User: A loop methionine of the target sits amid side chains from the nanobody's CDR1 and CDR3. The target is an aldehyde-activating protein from Alphaproteobacteria, possibly just one domain of it.

Target sequence: MLISGQCLCGAVHYRGETEPQFQVKCYCTDCRKSSAAGHAAMMGFAREAIAVSGEVKEFHSRADSGTEVARAFCPICGSGIYSKNAAMPHLIFLRASTLDNPDLFAPQIVVWAARAPSWDPVAKGIQAFSEGPPRG

Starting nanobody: QVQLQESGGGLVQSGGSLRLSCAASRNVSSFFELGWYRQAPGNQRELVASIVFTGVKEYVDSVKGRFTISRDIAENTVYLQMNSLNPEDTAVYYCKGVIETESGFEEYWGKGTQVTVSS

Backbone model:
């Protein structure tokens, strides 16, 4: 599968010929805030299978578990491009919203479904993981 | 608490095979990712093989075609089948699990099992 995408201004772009290892929607608070939406749509790939070109800036944070998360964005236009999680350092999580073909994203599960705001509900028929029931 | 326990290590001659097992204290299908890592003396711990919840597997290049990761939901176990072993495969092998929690992704490690490949 050919994967390609770019930020809003085009200064950062990525490309790979590979299959995603997973495709998820995440409703956790950090993902909501960093995506400026109700959730983040993410595709996981082997890190070396994706070539990223252009300069990104990374925002580093530490989860309550102590695990470091880096979130990369275009410093010119602000588009979120990918994240990296120290628990899975061999993977890169691309933001599906930046895909040149957004219909390539086919989410398999939802994580943190209990955090879903009322205006961005979890779709029916997708497996959801949460600390509580999804809010519709 | 998540607990992982490796078994199946030992001494084997070059060209031989071993199968490592990792028993999990929770359903193996509830892990976002399961994997095997190894550490030889004086080296950093390195990924050997992983399997994500979708069933997609990944291997480090040096073991491709020789090692196979699998999981058995009924036995609640992750396996590493190691064929055509050579002395460079000598290491402590660790089982790793990654789960999604309310605090983010969390990683859990077994205590390790020694694999020694003699020439």
């Amino acid at each position: 599968m050919l994967i390609s995408g770019q930020c809003l201004c085009g200064a950062v772009h990525y490309r790979g010929e590979t299959e995603p290892q997973f495709q998820v929607k995440c409703y956790c608070t950090d993902c909501r805030k960093s995506s400026a939406a109700g959730h983040a749509a993410m595709m996981g790939f082997a890190r070396e299978a994706i070539a990223v070109s252009g300069e990104v800036k990374e925002f580093h944070s530490r989860a309550d578990s102590g695990t470091e998360v880096a979130r990369a964005f275009c410093p010119i236009c602000g588009s979120g491009i990918y994240s990296k999680n120290a628990a899975m350092p061999h993977l890169i999580f691309l933001r599906a919203s930046t895909l040149d073909n957004p219909d390539l994203f086919a989410p398999q599960i939802v994580v943190w479904a209990a955090r879903a705001p009322s205006w961005d509900p979890v779709a029916k028929g997708i497996q959801a993981f949460s600390e509580g029931p999804p809010r519709g | 608490q998540v607990q992982l326990q490796e078994s199946g290590g030992g001494l084997v001659q070059s060209g031989g095979s071993l199968r490592l097992s990792c028993a999990a204290s929770r359903n193996v299908s509830s892990f976002f990712e399961l994997g095997w890592y190894r550490q030889a003396p004086g080296n950093q711990r390195e990924l050997v093989a992983s399997i994500v919840f979708t069933g997609v597997k990944e291997y480090v290049d040096s073991v491709k075609g020789r090692f196979t990761i699998s999981r058995d939901i009924a036995e609640n176990t992750v396996y590493l089948q190691m064929n055509s072993l050579n002395p460079e495969d000598t290491a402590v092998y660790y089982c790793k699990g990654v789960i999604e929690t309310e605090s983010g992704f969390e990683e859990y490690w077994g205590k390790g099992t020694q694999v020694t490949v003699s020439s």

How should I read the comparisons?

Reply: All structures and changes in binding here are computed from predicted interfaces, not measured. Numbering runs sequentially along each chain, rather than by an antibody scheme. That methionine is the target's Met88, contacted by the binder's Phe32, Glu33, Val98 and Phe105. Each trial makes a mutation in the best design so far and is compared with that design.

User: What does Glu100→His do in the binder's CDR3?

Reply: It ranks about the same, so the starting design stays. Glu100 packs against the target's Val111 and Trp112 and hydrogen-bonds to Trp112. Histidine keeps only the packing on Trp112, which suggests that the glutamate's hydrogen bond adds little overall.

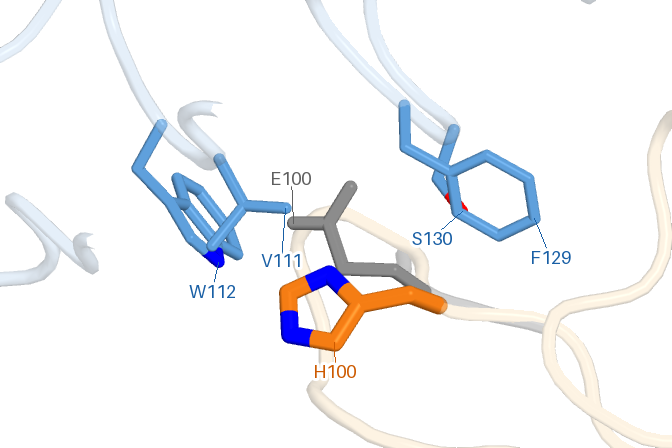
Glu100→His near the target's Val111 and Trp112, with the old side chain gray, the new one orange and target residues blue. Each close-up shows one of several predicted models, with close polar atoms joined by dashes; the text goes by what most predictions agree on, which may be fewer bonds.

User: And Thr54→Ile, in CDR2?

Reply: That ranks lower and is dropped. Threonine hydrogen-bonds to the backbone of the target's Gln21 and rests against Phe22. Isoleucine still touches Phe22 but has no hydroxyl for that bond, a likely reason for the decline. Contacts also shift elsewhere: the binder loses some with the target's Val111 and Phe93, while CDR1 gains some with Arg135 and Gly136.

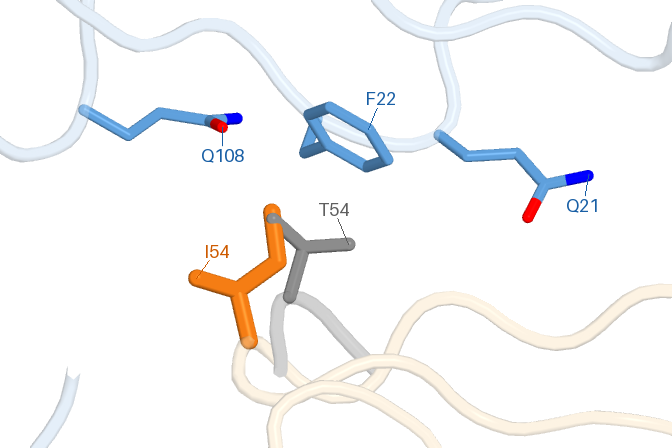
Thr54→Ile beside the target's Gln21, Phe22 and Gln108.

User: How does Glu100→Trp fare?

Reply: It ranks higher and becomes the best design so far. Tryptophan gives up the glutamate's contacts with the target's Trp112, keeps Val111 and reaches Val24, Cys26 and Pro133. A broad ring probably suits this largely nonpolar patch better than a carboxylate or the smaller histidine. Elsewhere, the binder's Ser103 gains a backbone hydrogen bond to the target's Ser65, and its Glu107 loses contact with Ala87.

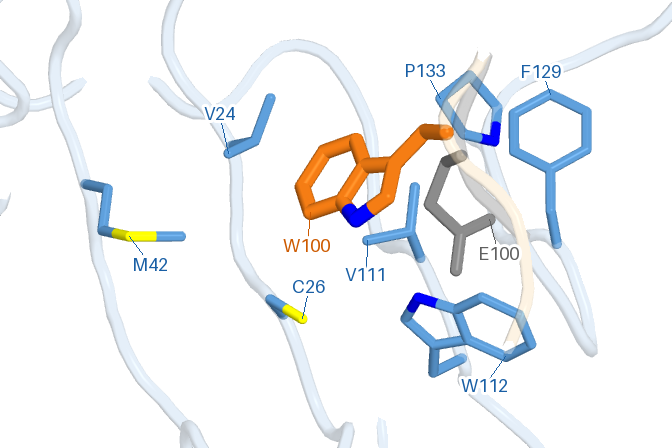
Glu100→Trp among the target's Val24, Cys26, Val111, Trp112 and Pro133.

User: With Trp100 carried forward, what about Ser103→Ala in CDR3?

Reply: The ranking is essentially unchanged, and serine stays. Both residues lie against the target's Asp64 and Ser65 and form backbone-to-backbone hydrogen bonds with them. Those bonds need no side-chain hydroxyl, which may be why alanine does as well.

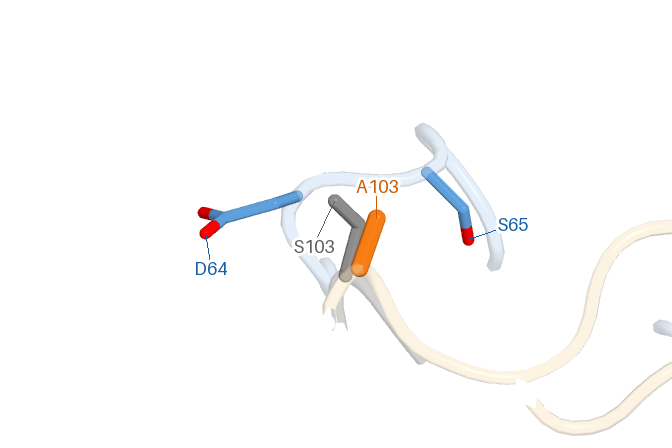
Ser103→Ala next to the target's Asp64 and Ser65.

User: What happens with Glu33→Thr in CDR1?

Reply: The design ranks lower, so Glu33 is kept. Glutamate packs against the target's Met88 and hydrogen-bonds to His90. Threonine retains the packing but loses the bond, presumably because it is too short to reach. The binder's Glu107 regains contact with the target's Ala87, without making up the difference.

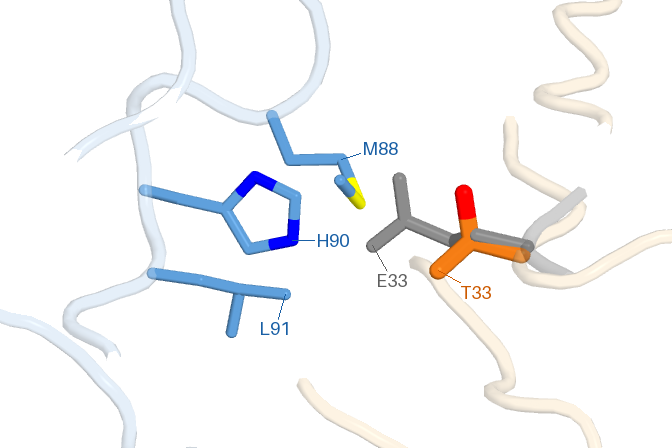
Glu33→Thr near the target's Met88, His90 and Leu91.

User: What about its neighbor, with Phe32→Leu?

Reply: This one ranks far lower and is discarded. Phe32 nestles against the target's Phe22 and Met88, and leucine touches both too, although the binder's Trp100 loses contact with the target's Cys26. That modest change hardly explains so large a drop. Possibly a flat aromatic ring fits these neighbors in a way a branched side chain cannot.

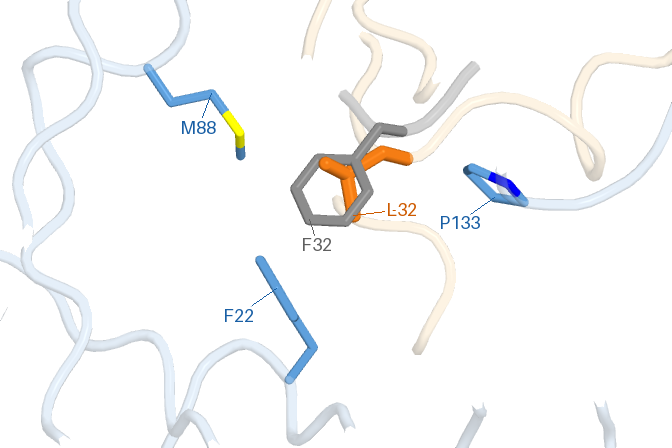
Phe32→Leu beside the target's Phe22, Met88 and Pro133.

User: How does Phe105→Arg compare, in CDR3?

Reply: It ranks far lower, and phenylalanine stays. Phe105 packs against the target's Asn85, Met88 and Phe93, with backbone hydrogen bonds to Ser65 and Thr67. With arginine, the prediction does not settle on a reliable binding arrangement, so its contacts cannot be described. A charged group is plausibly a poor match for the nonpolar Met88 and Phe93.

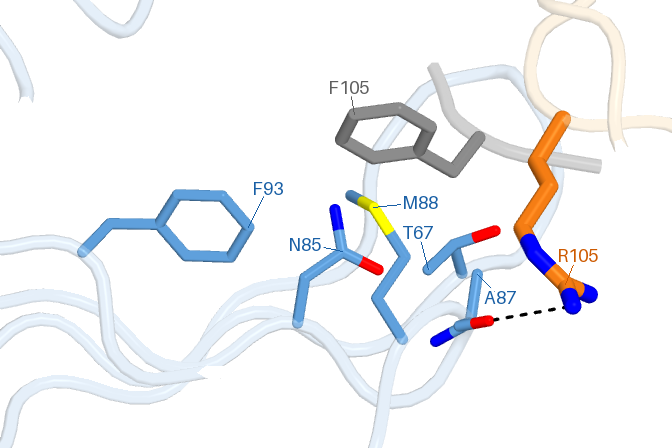
Phe105→Arg with the target's Thr67, Asn85, Met88 and Phe93.

User: And Phe32→Val?

Reply: Valine ranks lower and is not kept. Like phenylalanine, it touches the target's Phe22 and Met88. In CDR3, however, Trp100 trades the target's Cys26 for Gly132, and Ser103 loses its backbone-to-backbone bonds with Asp64 and Ser65. Both aliphatic replacements disturb Trp100, so the Phe32 ring may help position CDR3. The contacts do not explain why leucine suffers the larger drop.

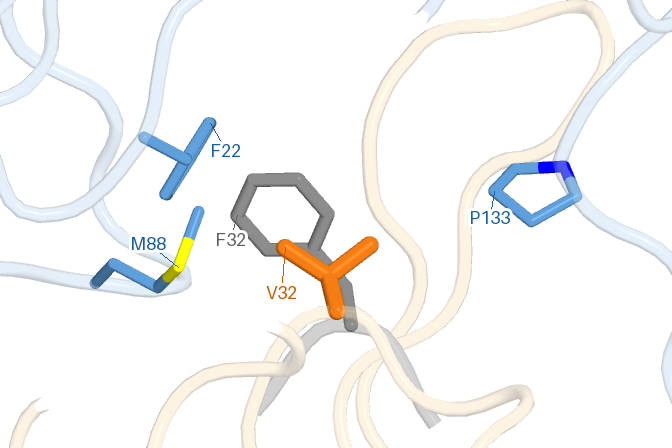
Phe32→Val near the target's Phe22, Met88 and Pro133.

User: What does Phe105→Tyr do?

Reply: It ranks far lower and is set aside. Tyrosine preserves the backbone bonds to the target's Ser65 and Thr67 and the packing on Asn85 and Met88, but contact with Phe93 disappears. The binder's Trp100 picks up the target's Trp112 and Gly132, which does not rescue the design. Together with arginine, this suggests a pocket that accepts a plain ring but poorly accommodates a longer side chain with a polar tip.

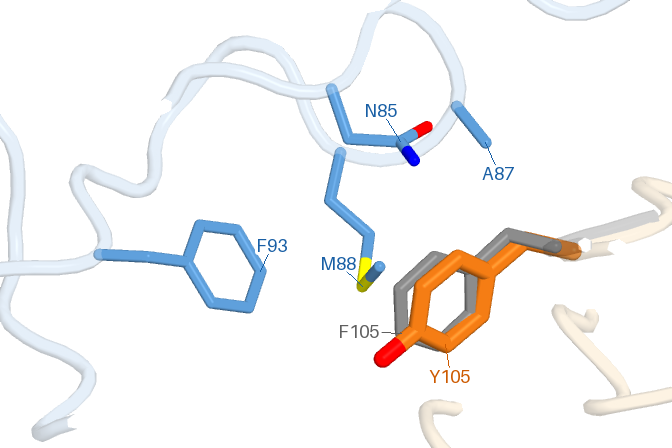
Phe105→Tyr among the target's Asn85, Ala87, Met88 and Phe93.

User: Where does Glu33→Ser land?

Reply: Lower than the best design so far, which keeps its glutamate. Serine loses the hydrogen bond to the target's His90 and only grazes Met88. Threonine also ranks lower despite holding on to Met88, so the missing bond to His90 is the likely common cause.

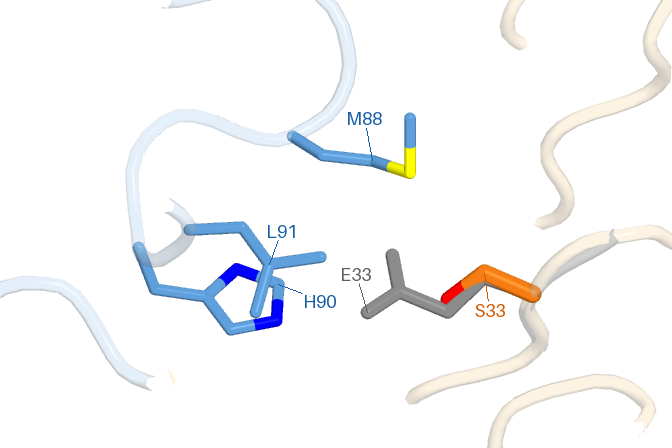
Glu33→Ser beside the target's Met88, His90 and Leu91.

User: How about Ser103→His?

Reply: The two designs rank about level, so serine remains. Histidine has the same packing and backbone bonds with the target's Asp64 and Ser65, consistent with the main chain doing the work. Elsewhere, the binder's Glu58 no longer sits close to the target's like-charged Glu48, with no evident net benefit.

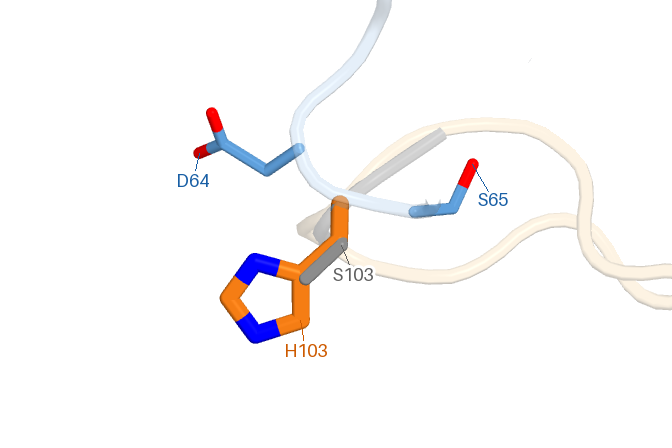
Ser103→His next to the target's Asp64 and Ser65.

User: What comes of Glu58→Leu in CDR2?

Reply: It ranks higher, and the design with Leu58 and Trp100 is now the best so far. Glu58 hydrogen-bonds to the target's Gln21 in the starting design, but in the Trp100 design it lies near Glu48, where the negative charges would repel. Leucine removes that charge and packs against the target's Ala46 and His90. Both effects may contribute, though the previous trial hints that separating the charges is not enough alone.

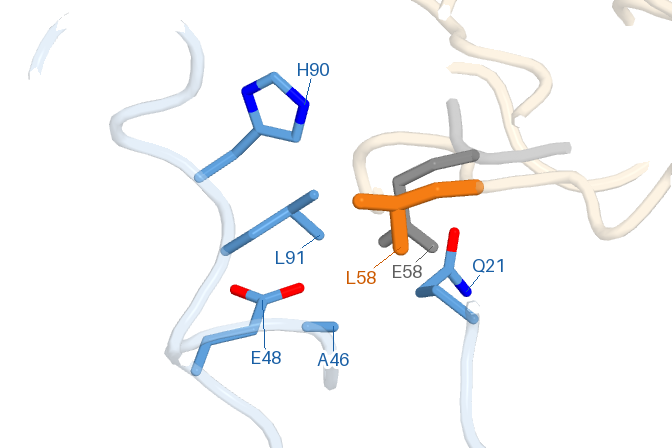
Glu58→Leu near the target's Gln21, Ala46, Glu48 and His90.

User: From there, what does Leu58→Phe give?

Reply: A design that ranks lower, so leucine stays. Phenylalanine keeps the contacts with the target's Ala46 and His90 and also presses against Glu48, while the binder's Thr101 loses contact with the target's Arg135. The ring may be too bulky here, or may shield the carboxylate of Glu48 from water. Touching more of the target does not guarantee better predicted binding.

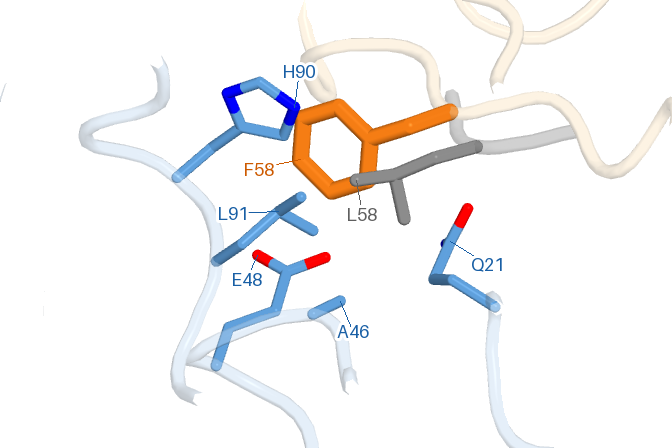
Leu58→Phe beside the target's Ala46, Glu48 and His90.

User: And Ser103→Phe?

Reply: The ranking holds steady, and serine is retained. Even phenylalanine preserves the packing and backbone bonds with the target's Asp64 and Ser65. Small, polar and aromatic residues all fare alike, so this side chain seems to matter little.

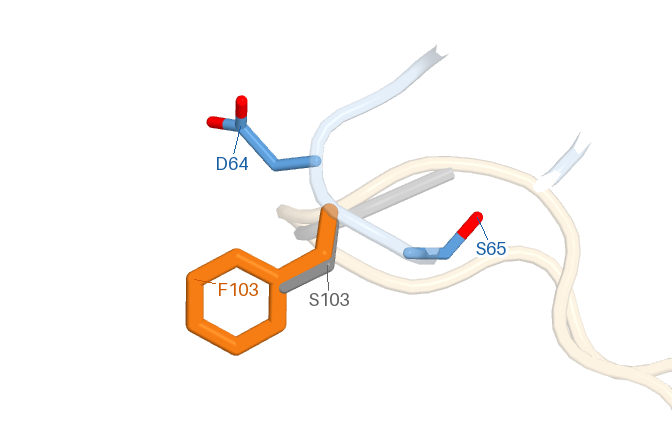
Ser103→Phe alongside the target's Asp64 and Ser65.

User: What does Phe105→Tyr do now that Leu58 is present?

Reply: Again it ranks far lower, and Phe105 stays. Tyrosine keeps the backbone bonds and the contacts with the target's Asn85 and Met88, but once more loses Phe93. This time the binder's Ser103 also stops packing against the target's Ser65. The same loss of Phe93 in both backgrounds supports the idea that the added hydroxyl keeps the ring from seating properly.

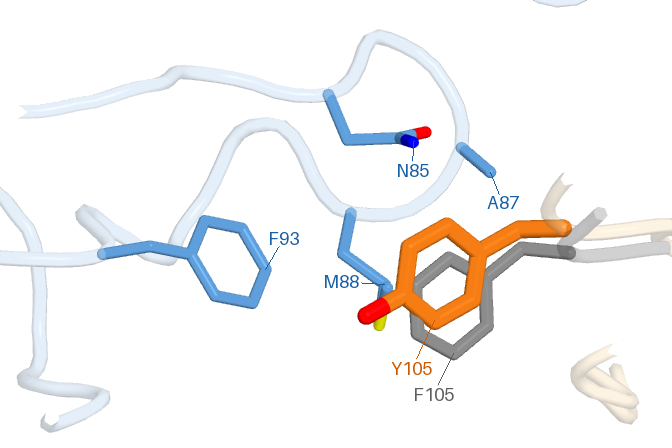
Phe105→Tyr in the Leu58 design, with the target's Asn85, Ala87, Met88 and Phe93.

User: What about Phe53→Asp in CDR2?

Reply: Aspartate ranks far lower and is not adopted. Phe53 lies against the target's Phe22 and Ile109, whereas aspartate loses Phe22 and merely brushes Ile109 and Pro134. The binder's Thr101 also loses the target's Arg135. The drop probably reflects both lost packing and a charge placed beside nonpolar residues, and this trial cannot separate the two.

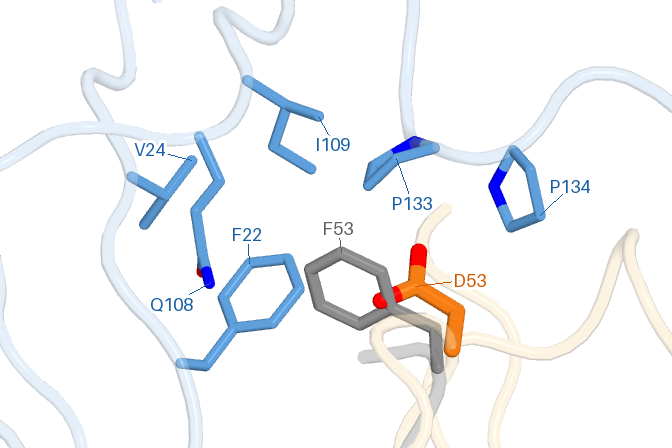
Phe53→Asp near the target's Phe22, Ile109 and Pro134.

User: Which design is best overall?

Reply: The one combining Glu100→Trp and Glu58→Leu. It ranks far higher than the starting design, and its interface is predicted with confidence.

Final nanobody: QVQLQESGGGLVQSGGSLRLSCAASRNVSSFFELGWYRQAPGNQRELVASIVFTGVKLYVDSVKGRFTISRDIAENTVYLQMNSLNPEDTAVYYCKGVIWTESGFEEYWGKGTQVTVSS

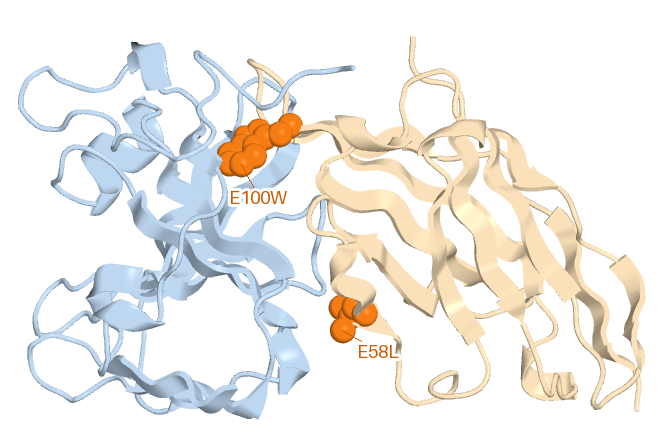
The final complex, with the target pale blue, the binder pale orange and the Leu58 and Trp100 side chains as orange spheres.

User: So what does this target want from a binder?

Reply: The predictions favor an aromatic core with well-placed hydrogen bonds around it. The binder's Phe32 meets the target's Phe22 and Met88, Phe53 covers Phe22 and Ile109, and Phe105 fits against Asn85, Met88 and Phe93. Binder position 100 does best with tryptophan, spanning the target's Val24, Cys26, Val111 and Pro133. Position 58 does best with a medium-sized nonpolar side chain, leucine, against the target's Ala46 and His90.

Among polar contacts, the predictions favor keeping the binder's Glu33 for the target's His90, and its Thr54 for the backbone of Gln21. Binder position 103 appears to work through its main chain and tolerates every side chain tried.

They disfavor smaller aliphatic residues at binder position 32, short side chains at 33, aspartate at 53 and isoleucine at 54. At 58, an acid or a bulky ring near the target's Glu48 fares worse than leucine, and at 105 they weigh heavily against a charge or even an added hydroxyl.